# Fitting a nanobody to the helices of a DNA-packaging protein

How do you cover a surface that is greasy and polar at once? The site on our target, a DNA-packaging protein from Paenibacillaceae (possibly one domain of it), is mostly helical and mixes aromatic rings and small alanines with amides and charged groups. A binder must bury the nonpolar parts without leaving polar atoms stripped of water and short of partners.

Every structure and effect here is computed by structure prediction rather than measured.

The target: MLDELKEYLRLDMDETGEDTFLSSLIIAAKSYIKTATGKEVDELNSLHKLALFMLCTHWYENRNTVIIGQPSKTLEYSLQSIMFQIEWSDTV

The starting nanobody: QVQLQESGGGLVQAGGSLRLSCTTSGRTDGIIIVSWFRQAPGEEREFVGAINWSDGDTDYADSVKGRFTISRDNAKNTFYLQMNSLKTEDTAVYYCAALARTGGRRFSTGWYWGQGTQVTVSS

A model of the two together, with the target as the first chain:
Amino acid sequence: MLDELKEYLRLDMDETGEDTFLSSLIIAAKSYIKTATGKEVDELNSLHKLALFMLCTHWYENRNTVIIGQPSKTLEYSLQSIMFQIEWSDTV
Amino acid sequence: QVQLQESGGGLVQAGGSLRLSCTTSGRTDGIIIVSWFRQAPGEEREFVGAINWSDGDTDYADSVKGRFTISRDNAKNTFYLQMNSLKTEDTAVYYCAALARTGGRRFSTGWYWGQGTQVTVSS
Repeated sequence: MLDELKEYLRLDMDETGEDTFLSSLIIAAKSYIKTATGKEVDELNSLHKLALFMLCTHWYENRNTVIIGQPSKTLEYSLQSIMFQIEWSDTV
Repeated sequence: QVQLQESGGGLVQAGGSLRLSCTTSGRTDGIIIVSWFRQAPGEEREFVGAINWSDGDTDYADSVKGRFTISRDNAKNTFYLQMNSLKTEDTAVYYCAALARTGGRRFSTGWYWGQGTQVTVSS
């Protein structure tokens, strides 16, 4: 999962200085998705992985920014659609 | 909104210990993780460690592993950074930050920051 996130973020795989921070974001995203949708993240499910990567990207890219007025409306709408699909999925 | 206030910074000799506190207030029910960051003059903010709000799991940057411990008081909206075996390179402004749900929109999340507390480690 960490290596896939680093590829999604287009980070150098040889740079490991932020690996612990990125791993903490992955854990946070799994917890958030479970709370928000009632579904555990399935690392083999591409829709679940997309939601996780979108959350981690948002948090990573905005780690130095005050929250107020920050979220892109495109990101917000895309995430809402994906999270809704996860919530209403047939998986248990 | 989540509000964060750091305290406990100060001057300490190398090899010494210091404990920082971060008190959270406001809407704390949306917190996902709480993190410590630090920033030395002229440098970018550096991740120090994090605690998962729901299960209390912690992670630390390699530069502080084995020396720093994050904990929380379950009865209070307070968490701590215990810093042991301090080195001069630990000198920085230390920030606590919360990754949390933001106001009324579903799935809106982001970072809230404290104002920072200075830690100075003298040789």

Numbering runs sequentially along each chain, not by an antibody scheme. Each round mutates the parent sequence, the best nanobody so far, and only improvements are carried forward.

## Round 1: Thr109Met

Thr109, in the binder's CDR3 loop, lies against target Tyr32 and Trp59, hydrogen-bonds to that tryptophan, and bonds through its backbone to target His58. What happens with methionine here?

Predicted affinity is lower. The variant has no reliably modelled placement, so we can only infer that a longer side chain without a hydroxyl fits poorly.

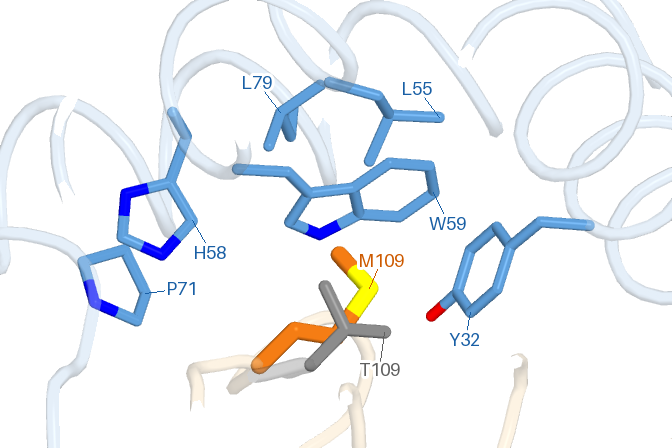
Thr109Met near target Tyr32, His58 and Trp59, with the old side chain gray, the new one orange and target residues blue. Dashes in these pictures mark polar contacts in a single prediction; the discussion ignores those that don't recur across predictions.

## Round 2: Phe107Pro

Also in CDR3, Phe107 sits among target Tyr32, Ala36, Gln80 and Met83. How does proline fare there?

It is predicted to be severely damaging, and no dependable complex emerges. Proline removes a broad ring and restricts the backbone, and either could be responsible.

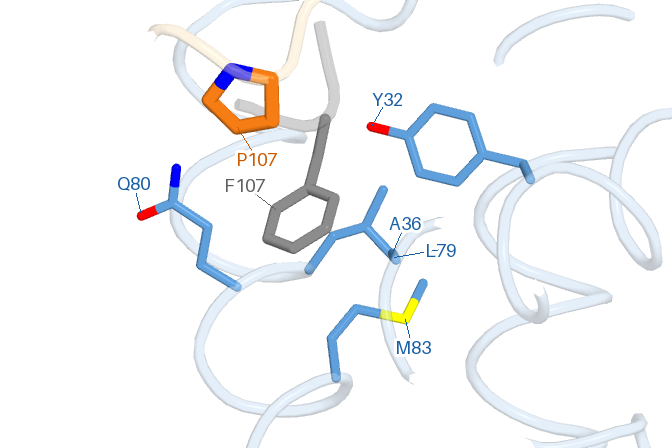
Phe107Pro beside target Tyr32, Ala36, Gln80 and Met83.

## Round 3: Arg101Pro

Arg101 of CDR3 only grazes target Tyr32. What does proline do at this position?

The mutation is predicted to be beneficial and joins the parent sequence. Pro101 makes no lasting target contact. Elsewhere, binder Arg105 meets target Gln80 and binder Trp113 meets target Arg63, while Arg105 loses its salt bridge to target Glu76 and binder Phe107 leaves target Tyr32. Proline may act indirectly, by shaping the loop.

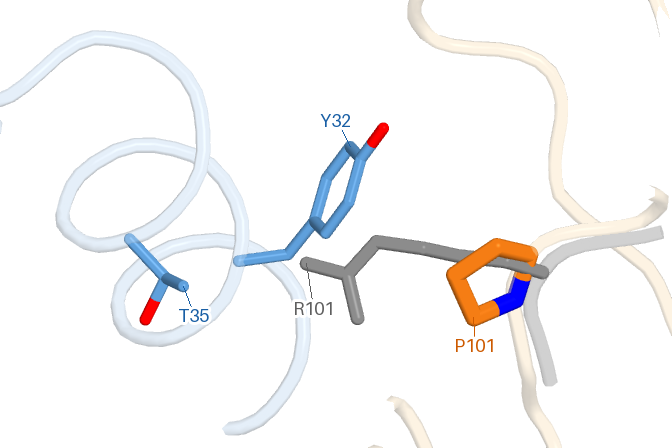
Arg101Pro with target Tyr32 and Thr35.

## Round 4: Ile32Val

In CDR1, binder Ile32 touches target Ala28, Tyr32 and Trp59. Does shortening it to valine matter?

The change is predicted to impair binding. Val32 keeps the first two contacts but misses the tryptophan. A new hydrogen bond from binder Ser54 to target Ser31 apparently cannot repay the lost hydrophobic contact.

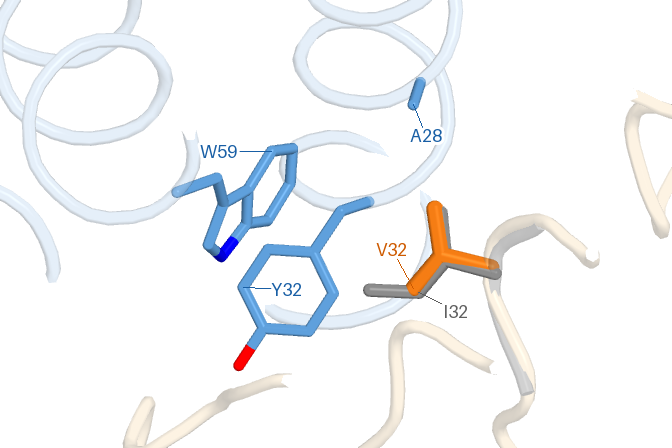
Ile32Val beside target Ala28, Tyr32 and Trp59.

## Round 5: Arg106Pro

Arg106 in CDR3 forms a salt bridge with target Glu87, leans on target Phe84 and hydrogen-bonds to the backbone of target Ala36. Its own backbone bonds to target Gln80. What if it becomes proline?

Predicted affinity is far lower. Pro106 merely brushes target Glu76 and Gln80, and its neighbours' contacts rearrange. Lacking both a charge and a hydrogen-bond donor, proline probably cannot sustain the arginine's network.

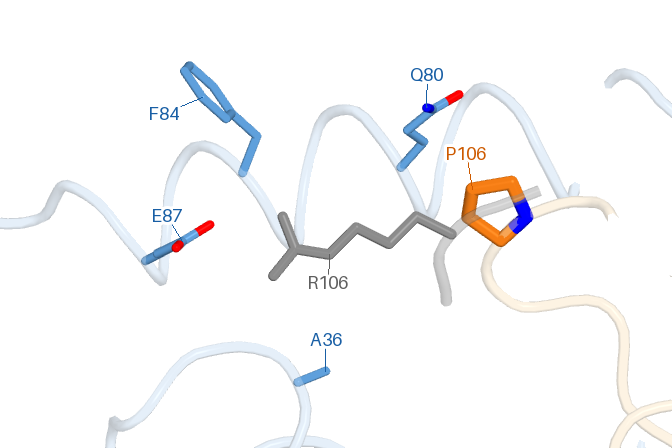
Arg106Pro with target Ala36, Gln80, Phe84 and Glu87.

## Round 6: Thr109Ile

Isoleucine branches as threonine does, but is larger and nonpolar. How does it compare with binder Thr109 against target Tyr32, His58 and Trp59?

The swap is computed to be strongly unfavorable. Ile109 preserves the aromatic contacts and the backbone bond to target His58, but loses the hydrogen bond to target Trp59. Binder Arg105 and Arg106 also lose interactions with target Gln80. The missing hydroxyl, the added bulk or both may be to blame.

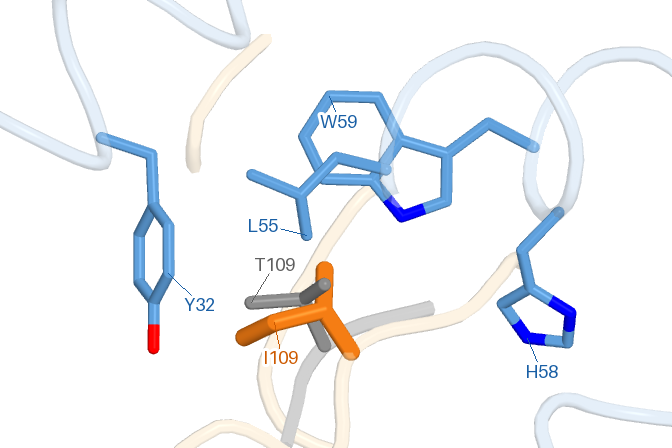
Thr109Ile near target Tyr32, Leu55, His58 and Trp59.

## Round 7: Arg105Asn

Arg105 of CDR3 runs along target Glu76, Tyr77 and Gln80, hydrogen-bonding to the tyrosine. What comes of a shorter, uncharged asparagine?

It is predicted to be neutral, so the parent sequence stays. Asn105 touches target Gln80 and bonds to the backbone of target Glu76, although binder Arg106 loses its hold on target Gln80 and Phe84. With binder Phe107 adding a backbone bond to target Tyr32, gains and losses seem to balance.

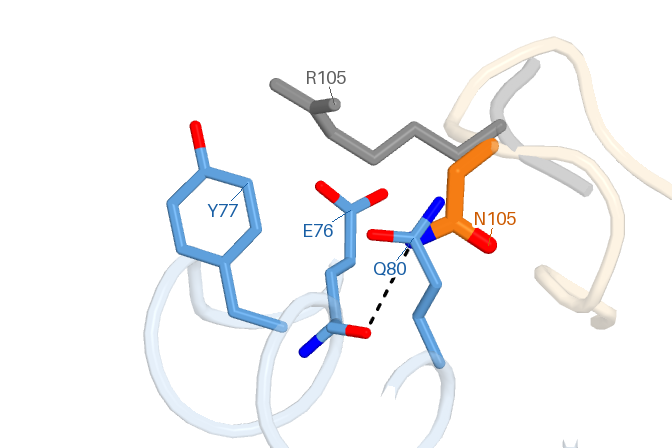
Arg105Asn alongside target Glu76, Tyr77 and Gln80.

## Round 8: Phe107Arg

Binder Phe107 now nestles against target Ala36, Gln80, Met83 and Phe84. Can arginine take its place?

This is predicted to be highly deleterious, and the binding geometry becomes uncertain. Burying a charge among mostly nonpolar neighbours is the likely cost.

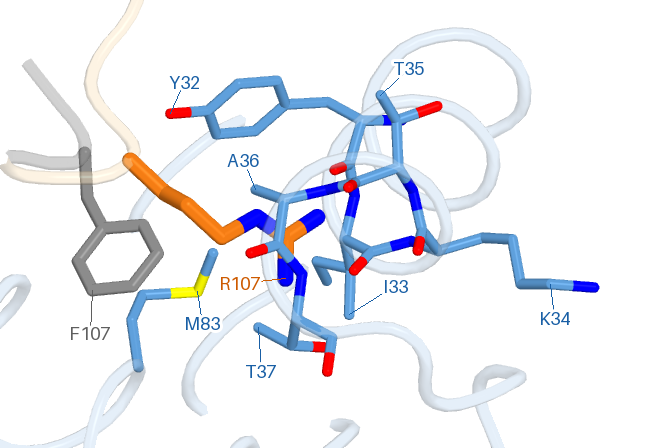
Phe107Arg overlaid on the parent sequence's pose, near target Tyr32, Ala36 and Met83.

## Round 9: Phe107Leu

What about leucine, which keeps binder position 107 hydrophobic beside target Ala36, Gln80, Met83 and Phe84?

Predicted affinity is again much lower. Leu107 retains target Gln80 and Met83 and gains contact and a backbone hydrogen bond with target Tyr32, but gives up target Ala36 and Phe84. The patch appears to need the ring's size and shape as well as its greasiness.

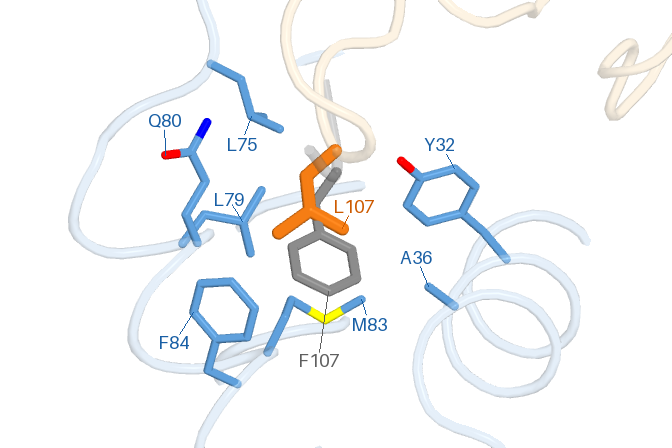
Phe107Leu among target Tyr32, Ala36, Gln80, Met83 and Phe84.

## Round 10: Ile32Val + Thr109Val

Binder Ile32 and Thr109 both touch target Tyr32 and Trp59. What follows when both become valine?

The pair is predicted to impair binding. Val32 again falls short of target Trp59. Val109 touches both rings and bonds through its backbone to the tryptophan, replacing threonine's hydrogen bonds. Because Ile32Val is computed to be unfavorable alone, the effect of Val109 remains unclear.

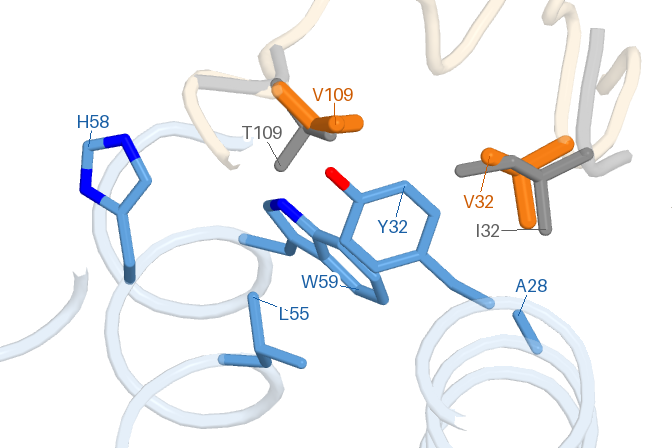
Ile32Val + Thr109Val with target Ala28, Tyr32, His58 and Trp59.

## Round 11: Ile33Met

Binder Ile33, in CDR1, makes only glancing contact with target Ser24 and Ala28. How does methionine compare?

Predicted affinity is higher, and Met33 enters the parent sequence. It settles against both residues, while binder Ser54 gains a hydrogen bond to target Ser31. A longer, flexible chain plausibly fills the space above these small side chains.

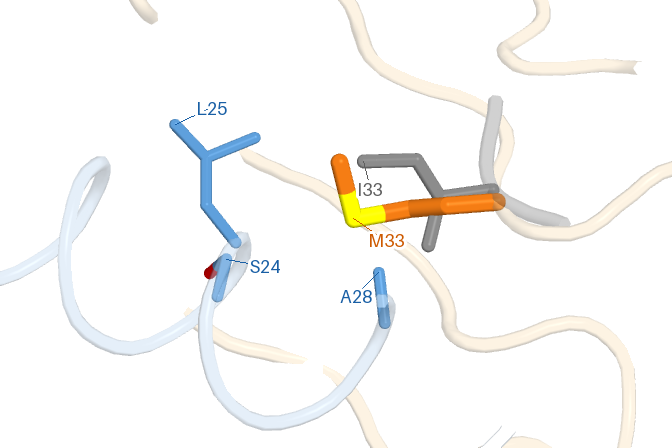
Ile33Met beside target Ser24, Leu25 and Ala28.

## Round 12: Arg106Ser

Binder Arg106 still engages target Ala36, Gln80, Phe84 and Glu87. What does a small, polar serine do instead?

It is predicted to be deleterious. Ser106 only skims target Gln80, and the salt bridge and hydrogen bonds disappear. Since serine imposes none of proline's rigidity, the arginine side chain itself probably matters.

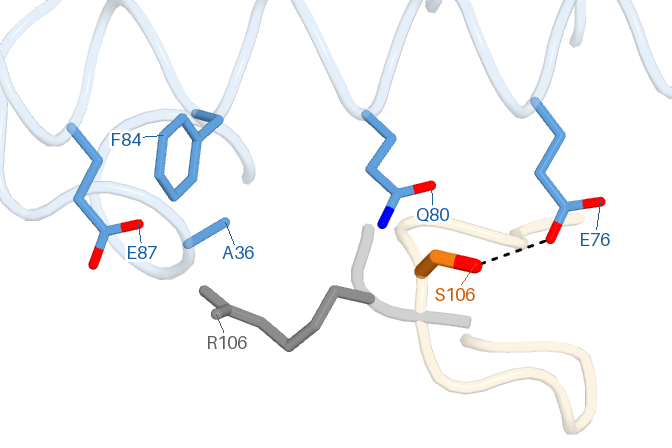
Arg106Ser with target Ala36, Gln80, Phe84 and Glu87.

## Round 13: Thr109Leu

Leucine branches farther from the backbone than binder Thr109. How does it suit the same spot against target Tyr32, His58 and Trp59?

Binding is predicted to be greatly impaired. Like isoleucine, Leu109 keeps the ring contacts and the backbone bond but lacks the hydrogen bond to target Trp59. This again suggests a preference for a small hydroxyl-bearing residue.

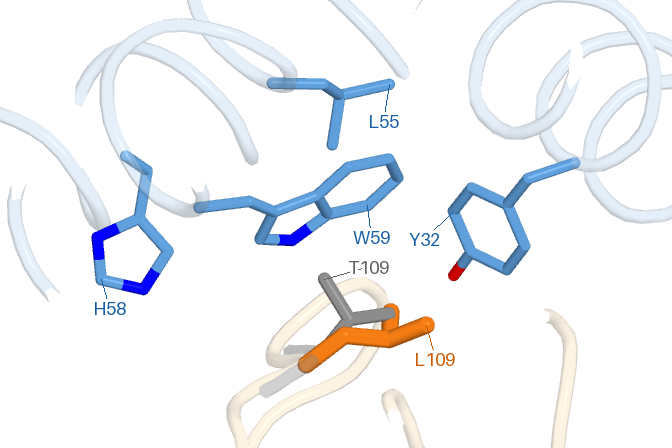
Thr109Leu near target Tyr32, Leu55, His58 and Trp59.

## Round 14: Arg105Ser + Phe107His

In the parent sequence, Arg105 touches target Gln80, and Phe107 contacts target Ala36, Thr37, Gln80, Met83 and Phe84. What happens with serine and histidine in their places?

Together they are computed to be very unfavorable. Ser105 hydrogen-bonds to target Glu76. His107 bonds to target Tyr32 and lies against it and target Leu79, Gln80 and Met83, leaving its other partners. A smaller, more polar ring may cover the patch poorly, though neither mutation is tested alone.

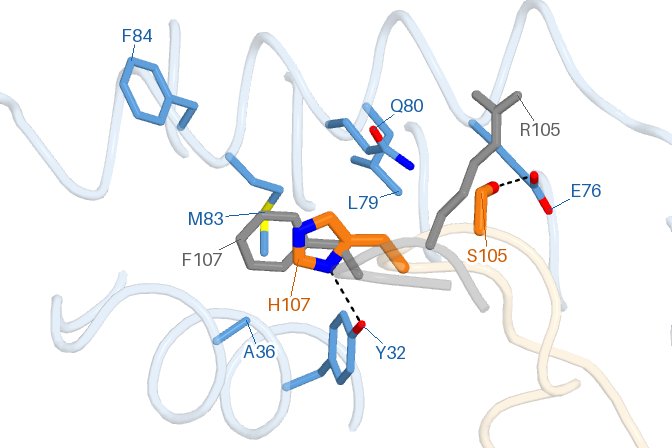
Arg105Ser + Phe107His among target Tyr32, Glu76, Gln80 and Met83.

## Round 15: Asp59Gln + Thr109Asp

Binder Asp59, in CDR2, rests against target Thr20, while binder Thr109 holds target Tyr32, His58 and Trp59. What if the first loses its charge and the second gains one?

The combination is predicted to be severely damaging, with no trustworthy complex to inspect. A carboxylate may be costly to bury beside aromatic rings, but Gln59 could also contribute.

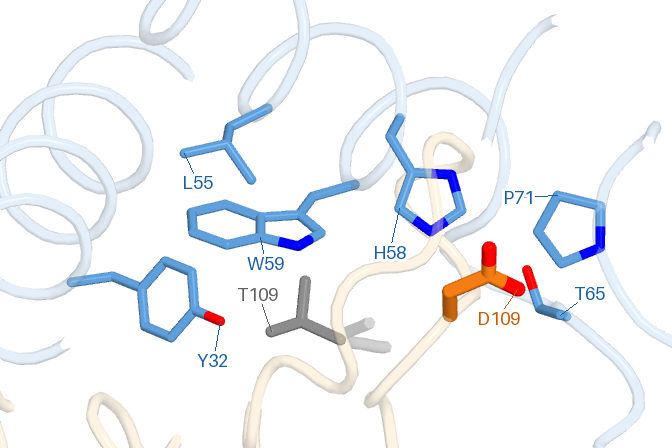
Thr109Asp overlaid on the parent sequence's pose, near target Tyr32, His58, Trp59 and Thr65.

## Round 16: Asp57Asn + Thr109Asp

Asp57 of CDR2 scarcely reaches target Ile27. How does changing it to asparagine combine with replacing binder Thr109, beside target Tyr32 and Trp59, by aspartate?

Predicted affinity is far lower, and the placement is again unresolved. The shared Asp109 is the natural suspect, although neither round isolates it.

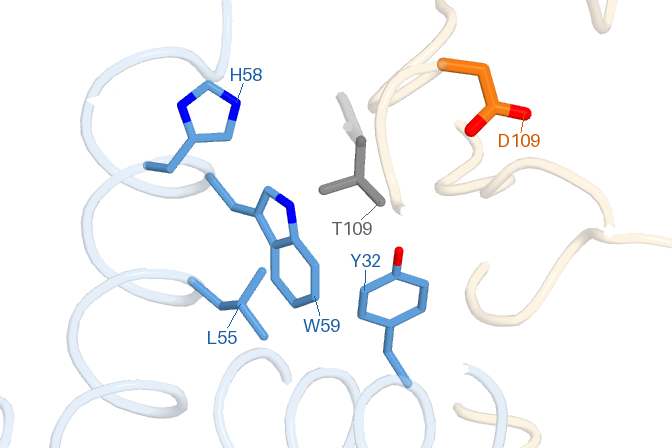
Thr109Asp laid onto the parent sequence's pose, with target Tyr32, Leu55, His58 and Trp59.

## Round 17: Asn52Leu + Trp53Arg

In CDR2, Asn52 lightly brushes target Ile27, Ala28 and Ser31, and Trp53 has no consistent target partner. What do leucine and arginine bring?

The pair is predicted to be advantageous and is kept. Leu52 fits against those same target residues, while Arg53 finds no stable contact. Better nonpolar coverage of the helix is a plausible reason, but an indirect effect of Arg53 cannot be excluded.

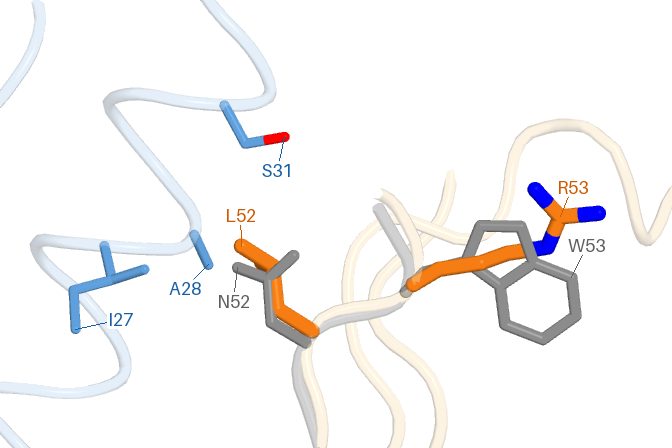
Asn52Leu + Trp53Arg with target Ile27, Ala28 and Ser31.

## Ile33Met + Asn52Leu + Trp53Arg + Arg101Pro

The best design overall carries these mutations, and its predicted affinity is far higher than that of the starting nanobody. Its interface is modelled with confidence.

Its sequence: QVQLQESGGGLVQAGGSLRLSCTTSGRTDGIIMVSWFRQAPGEEREFVGAILRSDGDTDYADSVKGRFTISRDNAKNTFYLQMNSLKTEDTAVYYCAALAPTGGRRFSTGWYWGQGTQVTVSS

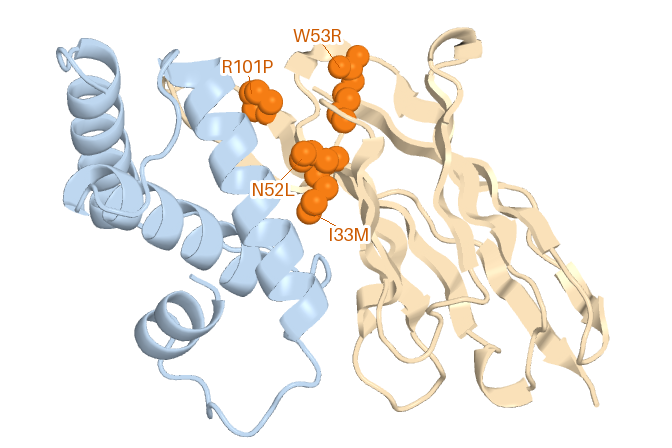
The whole final complex, with the target pale blue, the binder pale orange and the mutated side chains as orange spheres.

## What this target wants from a binder

The predictions favor a firmly anchored CDR3. Binder position 106 calls for arginine, which reaches target Glu87 and the backbone of target Ala36. Position 107 calls for a large nonpolar ring against target Ala36, Met83 and Phe84, and position 109 for a compact threonine that hydrogen-bonds to target Trp59. Binder position 105 is more forgiving, accepting asparagine, and proline is favored at 101, which hardly meets the target.

In CDR1 and CDR2, the models favor hydrophobic side chains long enough to reach the helix around target Ala28: Ile32, Met33 and Leu52, the last tested only with Arg53. Binder Phe37, Phe47 and Trp111 also surround target Phe21, though no round probes them.

The predictions argue against shortening binder Ile32, removing Arg106, trading Phe107 for something smaller or charged, or putting a bulkier hydrophobe, and probably an acid, at 109. They favor adding nonpolar surface where contact is loose, provided it does not displace a well-placed polar group.